# Nanobody variants against a Lysobacter histidine kinase

The nanobody covered a helical surface of a Lysobacter histidine kinase, where methionine, valine and small side chains lay beside histidines and arginines.

Target sequence, possibly a single domain: MSVPLDDATERQWRHGLRNELNVITMAVSTALAMLDHGAEPERIREHLKRAEAGCKRCRTMVMDPRDAAEHP

Starting nanobody: DVQLVESGGGLVQPGGSLRLSCAASGFTSSDAVLGWFRQAPGKEREFIGAISWKLGDAYYEVSEKGRFTISRDNSKNTLYLQMNSLRPEDTAVYYCAAVVYEGRDDPVMYWGQGTLVTVSS

In silico complex, binder last:
């Protein structure tokens, strides 16, 4: 049974998660713009992989909030 | 190091226009995405749009389509946000942001200090 986060730690965790979501948003937005301008598929794939990496970091932060708060 | 400094905020009437600037420095490669966010009082920071530093292609949130234009001036390393048809709900602190991918699997996000835009009726 896990110990609840205190208010300061939870706030830090929430801010970190929000930052990762913003990184994902910019990566997806870049990929969409490249698609609209007919960029090479390899370039588009690069940004989609960057968005995917951000999603994985978010998943980790959700599953282990205490560690995520300590390693922002 | 990367530095972002916003300017151009102020008081404007509904229906007015305003141009924000973000002086960007410290990039050693073009592998970056720059963008604009805003945060209204009591709300979460929200994405407006972004531009690829290398290509100059811009993408916007659908709700901002047609009112806001993101552009850059390569000679001045400056990012712009042109805002037209402003409404009271556009009142917020506007932030310039950059995600730098240079040699990284885990990109670094940088923020400016923000510039306040007030649209008052």
């Amino acid at each position: 049974m896990s110990v609840p986060l205190d208010d300061a730690t939870e706030r830090q965790w929430r801010h970190g998660l929000r930052n990762e979501l913003n990184v994902i948003t910019m990566a997806v937005s870049t990929a969409l713009a490249m698609l609209d301008h007919g960029a090479e598929p390899e370039r588009i794939r690069e940004h989609l992989k960057r968005a995917e990496a951000g999603c994985k970091r978010c998943r980790t932060m959700v599953m282990d909030p205490r560690d995520a708060a300590e390693h922002p | 190091d990367v530095q972002l400094v916003e300017s151009g905020g102020g008081l404007v009437q509904p229906g007015g226009s305003l141009r924000l600037s973000c002086a960007a420095s410290g990039f050693t490669s073009s592998d970056a995405v720059l963008g604009w966010f805003r945060q209204a009082p009591g709300k979460e920071r929200e994405f407006i749009g972004a531009i690829s530093w290398k290509l100059g292609d811009a993408y916007y949130e659908v709700s901002e389509k047609g009112r806001f234009t993101i552009s850059r001036d390569n000679s001045k390393n400056t990012l712009y946000l042109q805002m037209n048809s402003l409404r009271p709900e556009d009142t917020a602190v506007y932030y310039c942001a950059a995600v730098v991918y240079e040699g990284r699997d885990d990109p670094v996000m940088y923020w400016g200090q923000g510039t306040l835009v007030t649209v008052s009726s």

All structures and changes in binding were computed, not measured. Numbering runs sequentially along each chain, without an antibody scheme, and residues belong to the binder unless assigned to the target. Each candidate was made from, and compared with, the working design, the best up to that point.

## Loops facing the target's arginines

With phenylalanine in place of Lys54 and glycine in place of Tyr101, the target was predicted to be bound far worse than by the start. In CDR3, Tyr101 had rested against target Arg50, while Lys54 in CDR2 only grazed target Arg43. No reliable complex emerged, so loss of the aromatic packing was only a plausible cause.

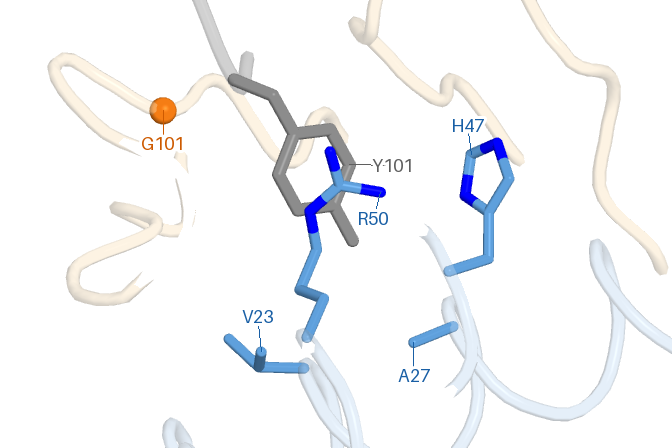
Glycine (orange) in place of Tyr101 (gray), with target residues including His47 and Arg50 in blue. Only one of the repeated predictions is pictured each time, with dashes for its possible hydrogen bonds; the description keeps to bonds found in a majority of the models.

The candidate with tyrosine in place of Asp31 and serine in place of Asp106 sank far below the start in predicted affinity. These aspartates, in CDR1 and CDR3, had formed salt bridges with target Arg50 and Arg57, respectively. The candidate could not be placed confidently; losing those bridges may have outweighed any relief from repulsion by target Glu46 and Glu20.

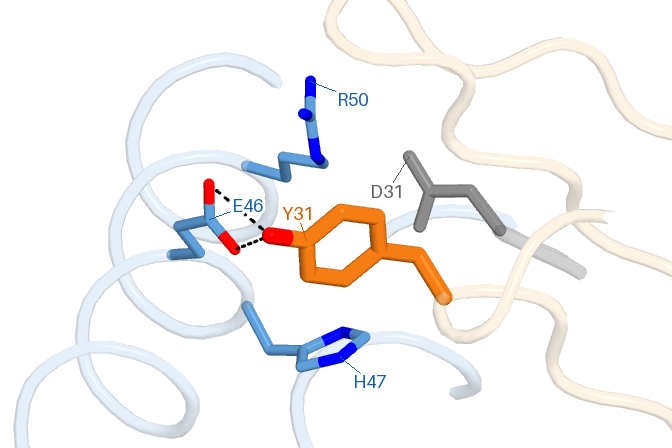
Tyrosine in place of Asp31, with target Glu46, His47 and Arg50.

## The CDR2 edge

Together, tryptophan in place of Leu34, glycine in place of Leu55 and threonine in place of Asp57 were favorable for predicted binding, and were carried forward. Position 34 still only brushed target Met26. Gly55 gave up packing against target Met34, and Thr57 kept target His37 but not Ala33. These contacts did not explain the gain.

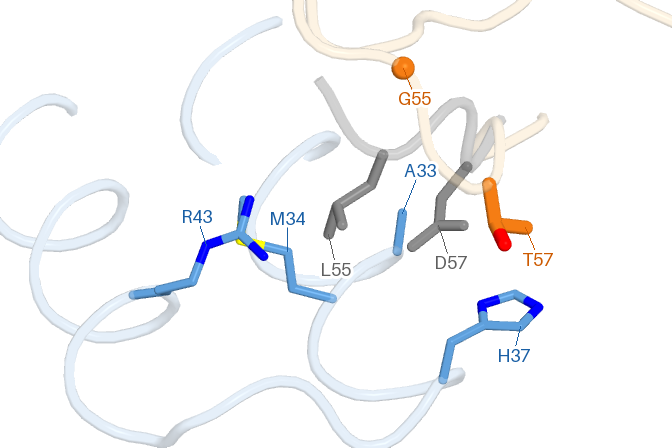
Threonine in place of Asp57 and glycine in place of Leu55, with target Ala33, Met34 and His37.

For serine in place of Thr57, serine in place of Pro107 and tyrosine in place of Val108, predicted binding was down. Ser57 still met target His37, position 107 still skimmed target Val23 and Arg57, and position 108 had no lasting partner either way. The cause remained unclear.

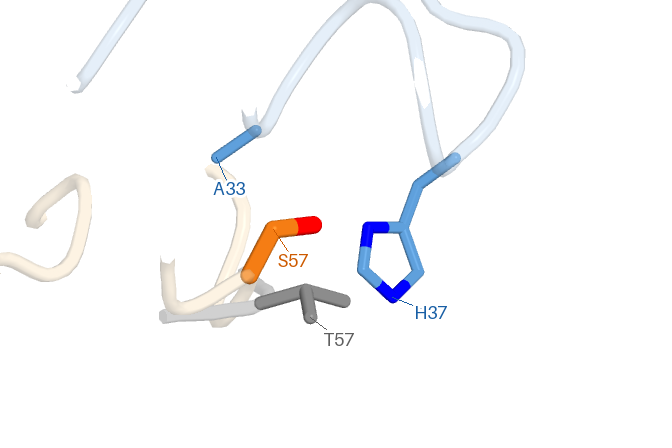
Serine in place of Thr57, with target Ala33 and His37.

On leucine in place of Trp34 and serine in place of Thr57, the computed verdict was favorable, and this became the working design. The restored leucine stayed marginal to target Met26, and Ser57 lost steady contact with target His37. Elsewhere, Asp106 packed against target Arg57 and no longer sat near target Glu20, suggesting an indirect benefit.

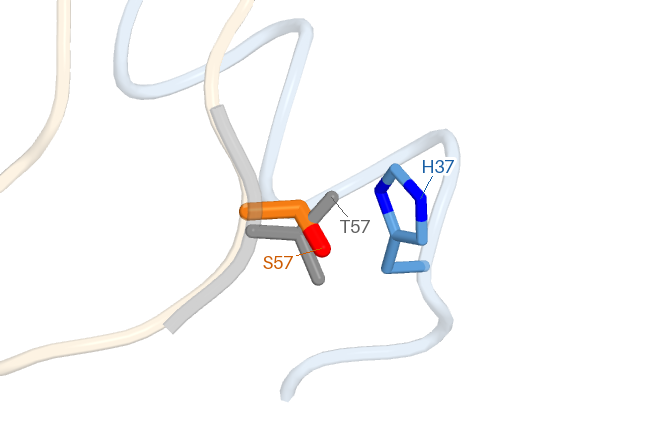
Serine in place of Thr57, with target His37.

## CDR1 and the helical face

With tryptophan in place of Asp31 and aspartate in place of Gly55, modelled binding deteriorated sharply. Asp31 had paired with target Arg50, whereas Gly55 hardly reached target Arg43. No dependable structure resulted, but tryptophan could not have supplied the lost negative charge at position 31.

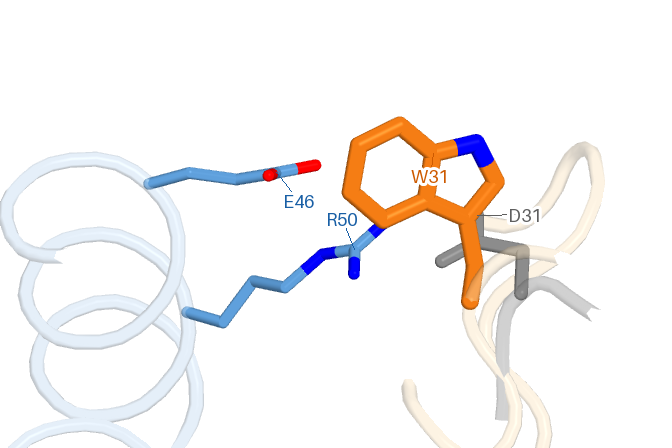
Tryptophan in place of Asp31, laid onto the earlier design's pose, with target Glu46 and Arg50.

With threonine in place of Val33 and leucine in place of Pro107, the target was expected to be bound far worse. Thr33 kept valine's contact with target Met26 and added hydrogen bonds to target His47 and Arg50. Position 107 moved from target Val23 to Arg50, and Asp106 stopped packing against target Arg57, so a disturbed CDR3 may have outweighed the new bonds.

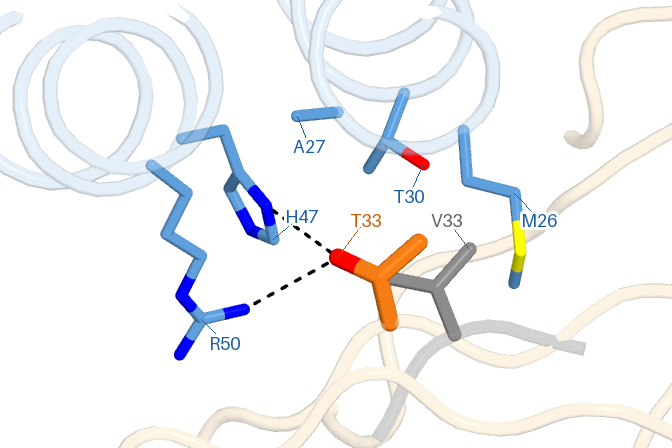
Threonine in place of Val33, with target Met26, His47 and Arg50.

The candidate with threonine in place of Leu34 and tyrosine in place of Gly35 fell far below the working design in predicted affinity. Both original residues had lightly touched target Met26. The binding geometry was unresolved, though an aromatic ring may not have fitted in glycine's space.

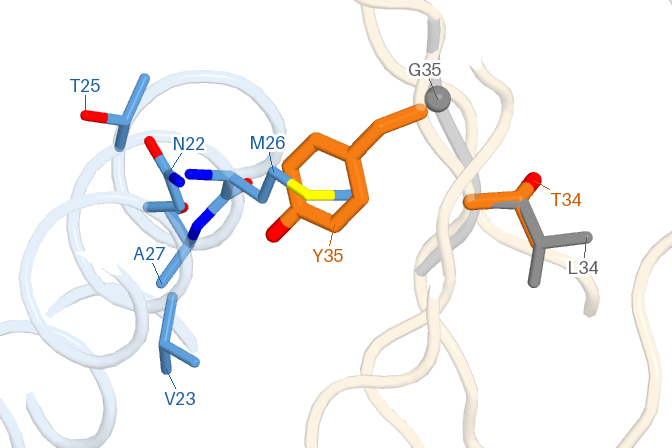
Tyrosine in place of Gly35 and threonine in place of Leu34, laid onto the earlier pose, with target Asn22 and Met26.

Threonine in place of Val33, with aspartate in place of Ser57, was neutral for predicted binding and was not kept. Position 33 still lay against target Met26, and position 57 remained unengaged. Asp106 gained a salt bridge to target Arg57 while Pro107 lost target Val23. Tolerance of threonine here pointed tentatively to Leu107 as the earlier liability.

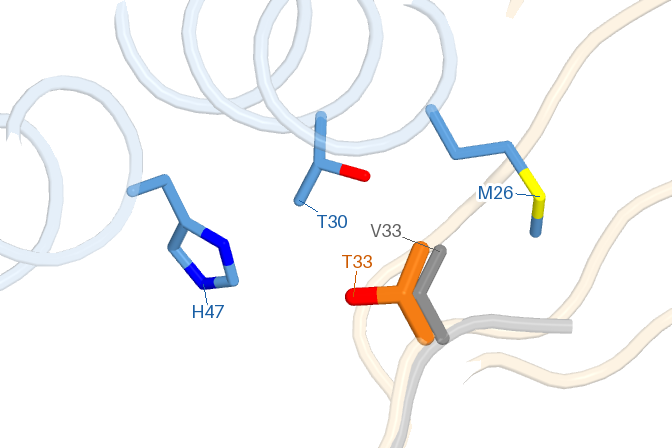
Threonine in place of Val33, with target Met26, Thr30 and His47.

For aspartate in place of Val33 and serine in place of Pro107, predicted binding was up, and both swaps entered the working design. Asp33 left target Met26 to pack against target Thr30 and hydrogen-bond to target His47. Ser107 traded packing at target Val23 for a hydrogen bond to target Arg57. Ser52 also bonded to target Arg43, and Tyr60 met target Ala33 and His37, although Tyr59 and Asp106 lost packing. The polar pair apparently suited this surface, but neither swap was tested alone.

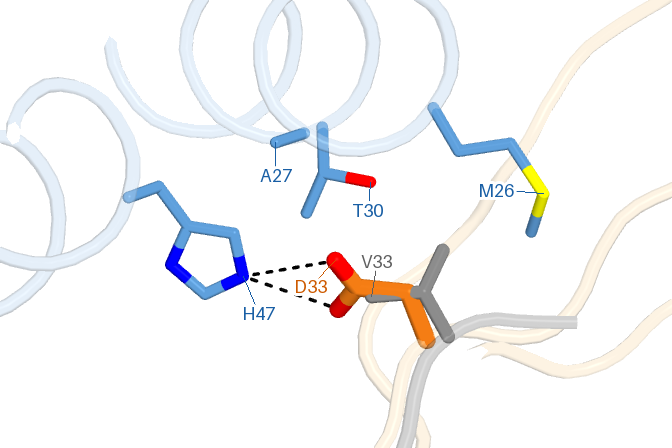
Aspartate in place of Val33, with target Met26, Thr30 and His47.

## CDR3 and the hydrophobic center

On serine in place of Gly55, glutamate in place of Asp105 and asparagine in place of Ser107, the computed verdict was strongly unfavorable. Positions 55 and 105 kept their contacts, but Asn107 exchanged the bond to target Arg57 for packing against target Val23. Gly103 and Arg104 also lost target Arg50 and Lys49, respectively, suggesting a loosened CDR3, while Lys54 approached the like-charged target Arg43.

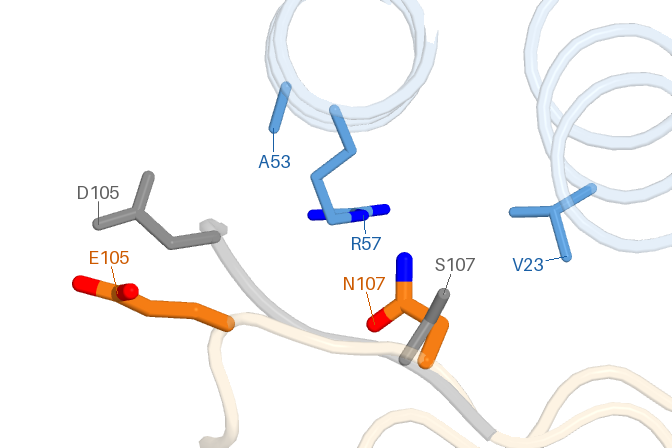
Asparagine in place of Ser107 and glutamate in place of Asp105, with target Val23, Ala53 and Arg57.

With methionine in place of Val99 and histidine in place of Tyr101, modelled binding deteriorated greatly. Met99 added target Ala27 to valine's partners, target Val23 and Met26, and His101 added a hydrogen bond while still packing against target Arg50. However, Gly103, Arg104 and Ser107 lost contacts, perhaps because the local gains displaced the loop.

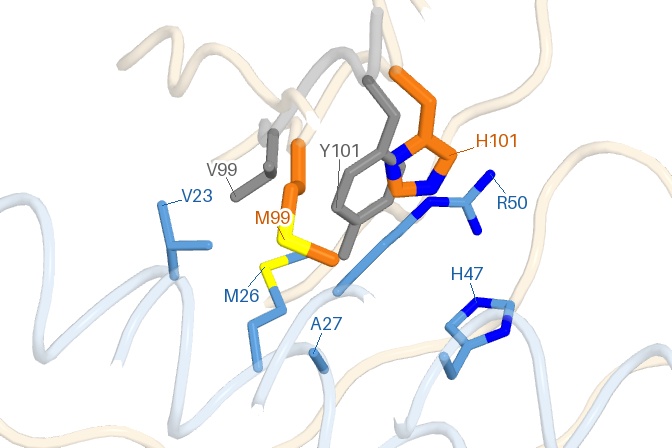
Methionine in place of Val99 and histidine in place of Tyr101, with target Val23, Met26 and Arg50.

With threonine in place of Asp33 and tyrosine in place of Asp105, the target was predicted to be bound less well. Tyr105 preserved the backbone bond to target Arg57 and reached target Ala53. Thr33 returned to target Met26, giving up target Thr30 and the bond to His47, which plausibly contributed to the decline.

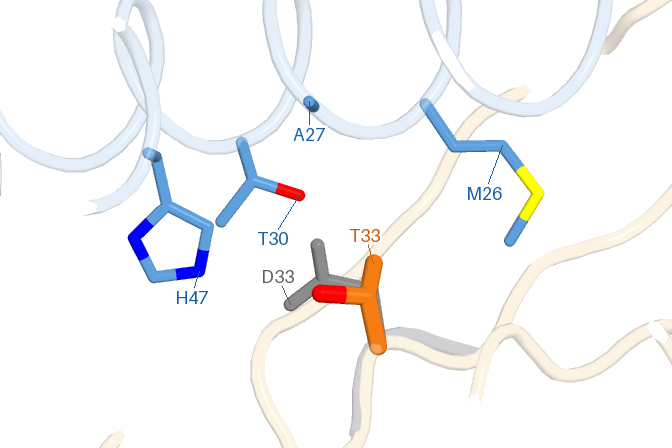
Threonine in place of Asp33, with target Met26, Thr30 and His47.

The candidate with leucine in place of Ile51, glycine in place of Ser57 and tryptophan in place of Val99 dropped far below the working design in expected affinity. Of the replaced residues, only Val99 had packed against the target, at Val23 and Met26. No trustworthy complex was obtained, but crowding there would fit the methionine result too.

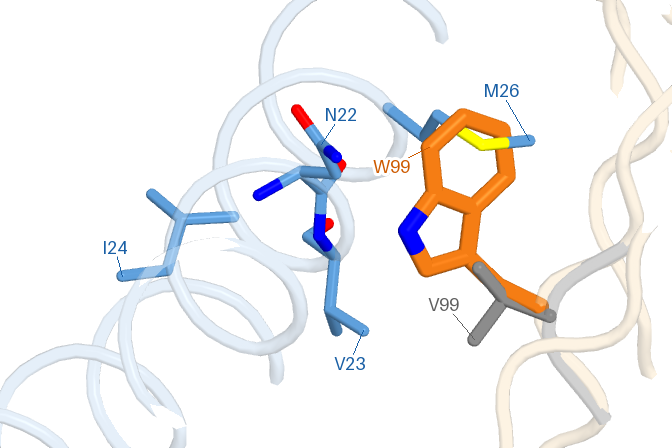
Tryptophan in place of Val99, laid onto the earlier pose, with target Val23 and Met26.

## CDR2 and neighboring CDR1

Valine in place of Ile51, with histidine in place of Ser57, was neutral for predicted binding and was not retained. Position 51 still grazed target Thr30. His57 gained packing against target His37 without evident net benefit.

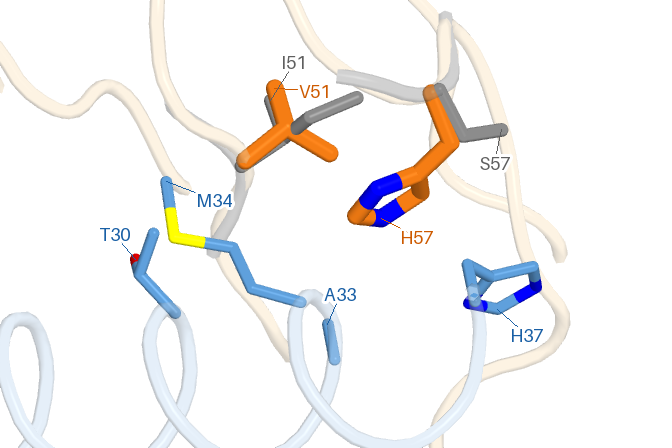
Histidine in place of Ser57 and valine in place of Ile51, with target Thr30 and His37.

For valine in place of Asp33, valine in place of Ser52 and isoleucine in place of Gly55, predicted binding was far down. Val33 settled against target Met26 and Val52 against target Thr30 and Met34, while position 55 stayed peripheral. This nonpolar packing apparently could not replace the hydrogen bonds from Asp33 and Ser52 to target His47 and Arg43.

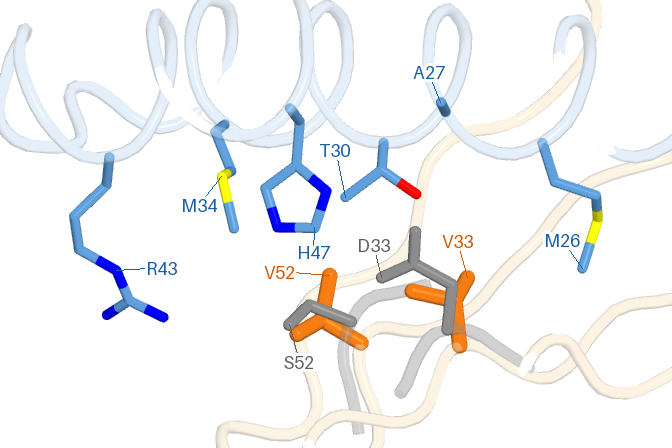
Valines in place of Asp33 and Ser52, with target Met26, Thr30, Arg43 and His47.

On valine in place of Ser52, isoleucine in place of Gly55 and glycine in place of Ser57, the computed verdict was unfavorable. Val52 again traded the bond to target Arg43 for packing, and the other two positions made only glancing contact. The milder loss was consistent with a benefit from keeping Asp33, although position 57 also differed.

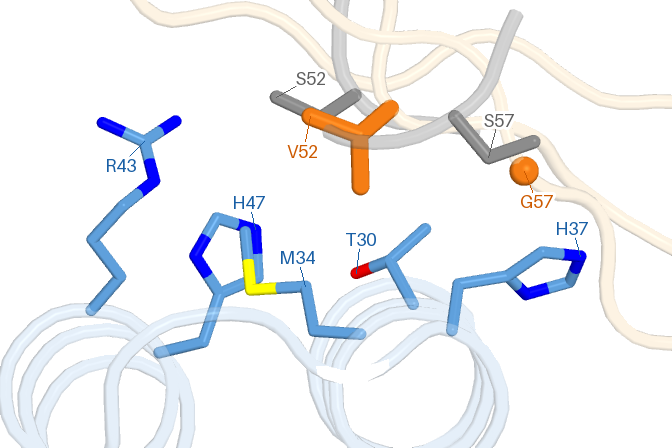
Valine in place of Ser52 and glycine in place of Ser57, with target Met34, His37 and Arg43.

With tryptophan in place of Asp31 and isoleucine in place of Gly35, modelled binding deteriorated severely. The swaps removed the charge paired with target Arg50 and added bulk where glycine had brushed target Met26. Either could have been responsible, and no reliable structure distinguished them.

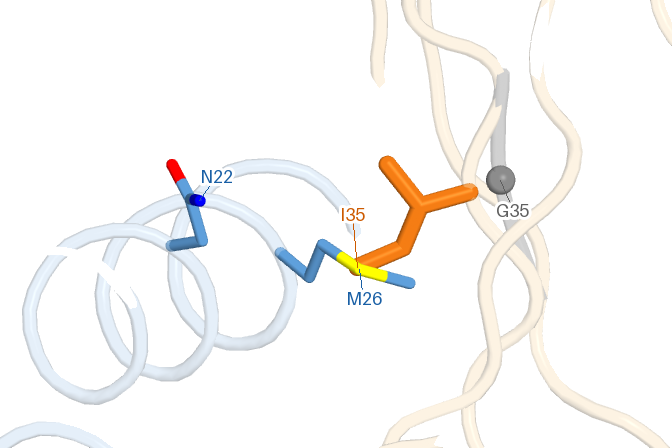
Isoleucine in place of Gly35, laid onto the earlier pose, with target Asn22 and Met26.

## The whole interface

The best design carried aspartate in place of Val33, glycine in place of Leu55, and serines in place of Asp57 and Pro107. Its complex was modelled confidently, and its predicted binding was far better than the start's.

Final sequence: DVQLVESGGGLVQPGGSLRLSCAASGFTSSDADLGWFRQAPGKEREFIGAISWKGGSAYYEVSEKGRFTISRDNSKNTLYLQMNSLRPEDTAVYYCAAVVYEGRDDSVMYWGQGTLVTVSS

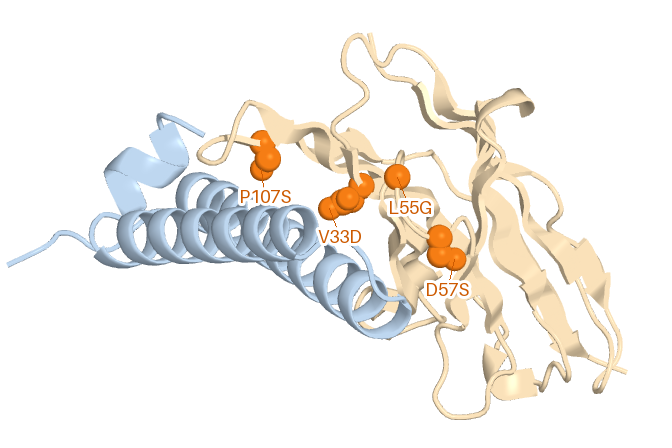
The final complex, with the target pale blue, the binder pale orange and side chains differing from the start as orange spheres.

The predictions favored a hydrophobic center, with Phe37, Phe47, Val99 and Met109 covering the region around target Val23 and Met26. Around it they favored an acidic Asp31 and aromatic Tyr101 at target Arg50, Asp33 at target His47, and the small hydroxyl side chains of Ser52 and Ser107 at target Arg43 and Arg57, respectively. Position 57 was comparatively tolerant. They disfavored added bulk at positions 35 and 99, aromatic replacements for Asp31, and exchanging hydrogen bonds for nonpolar packing. Because swaps came in groups, these single-position preferences remained inferences.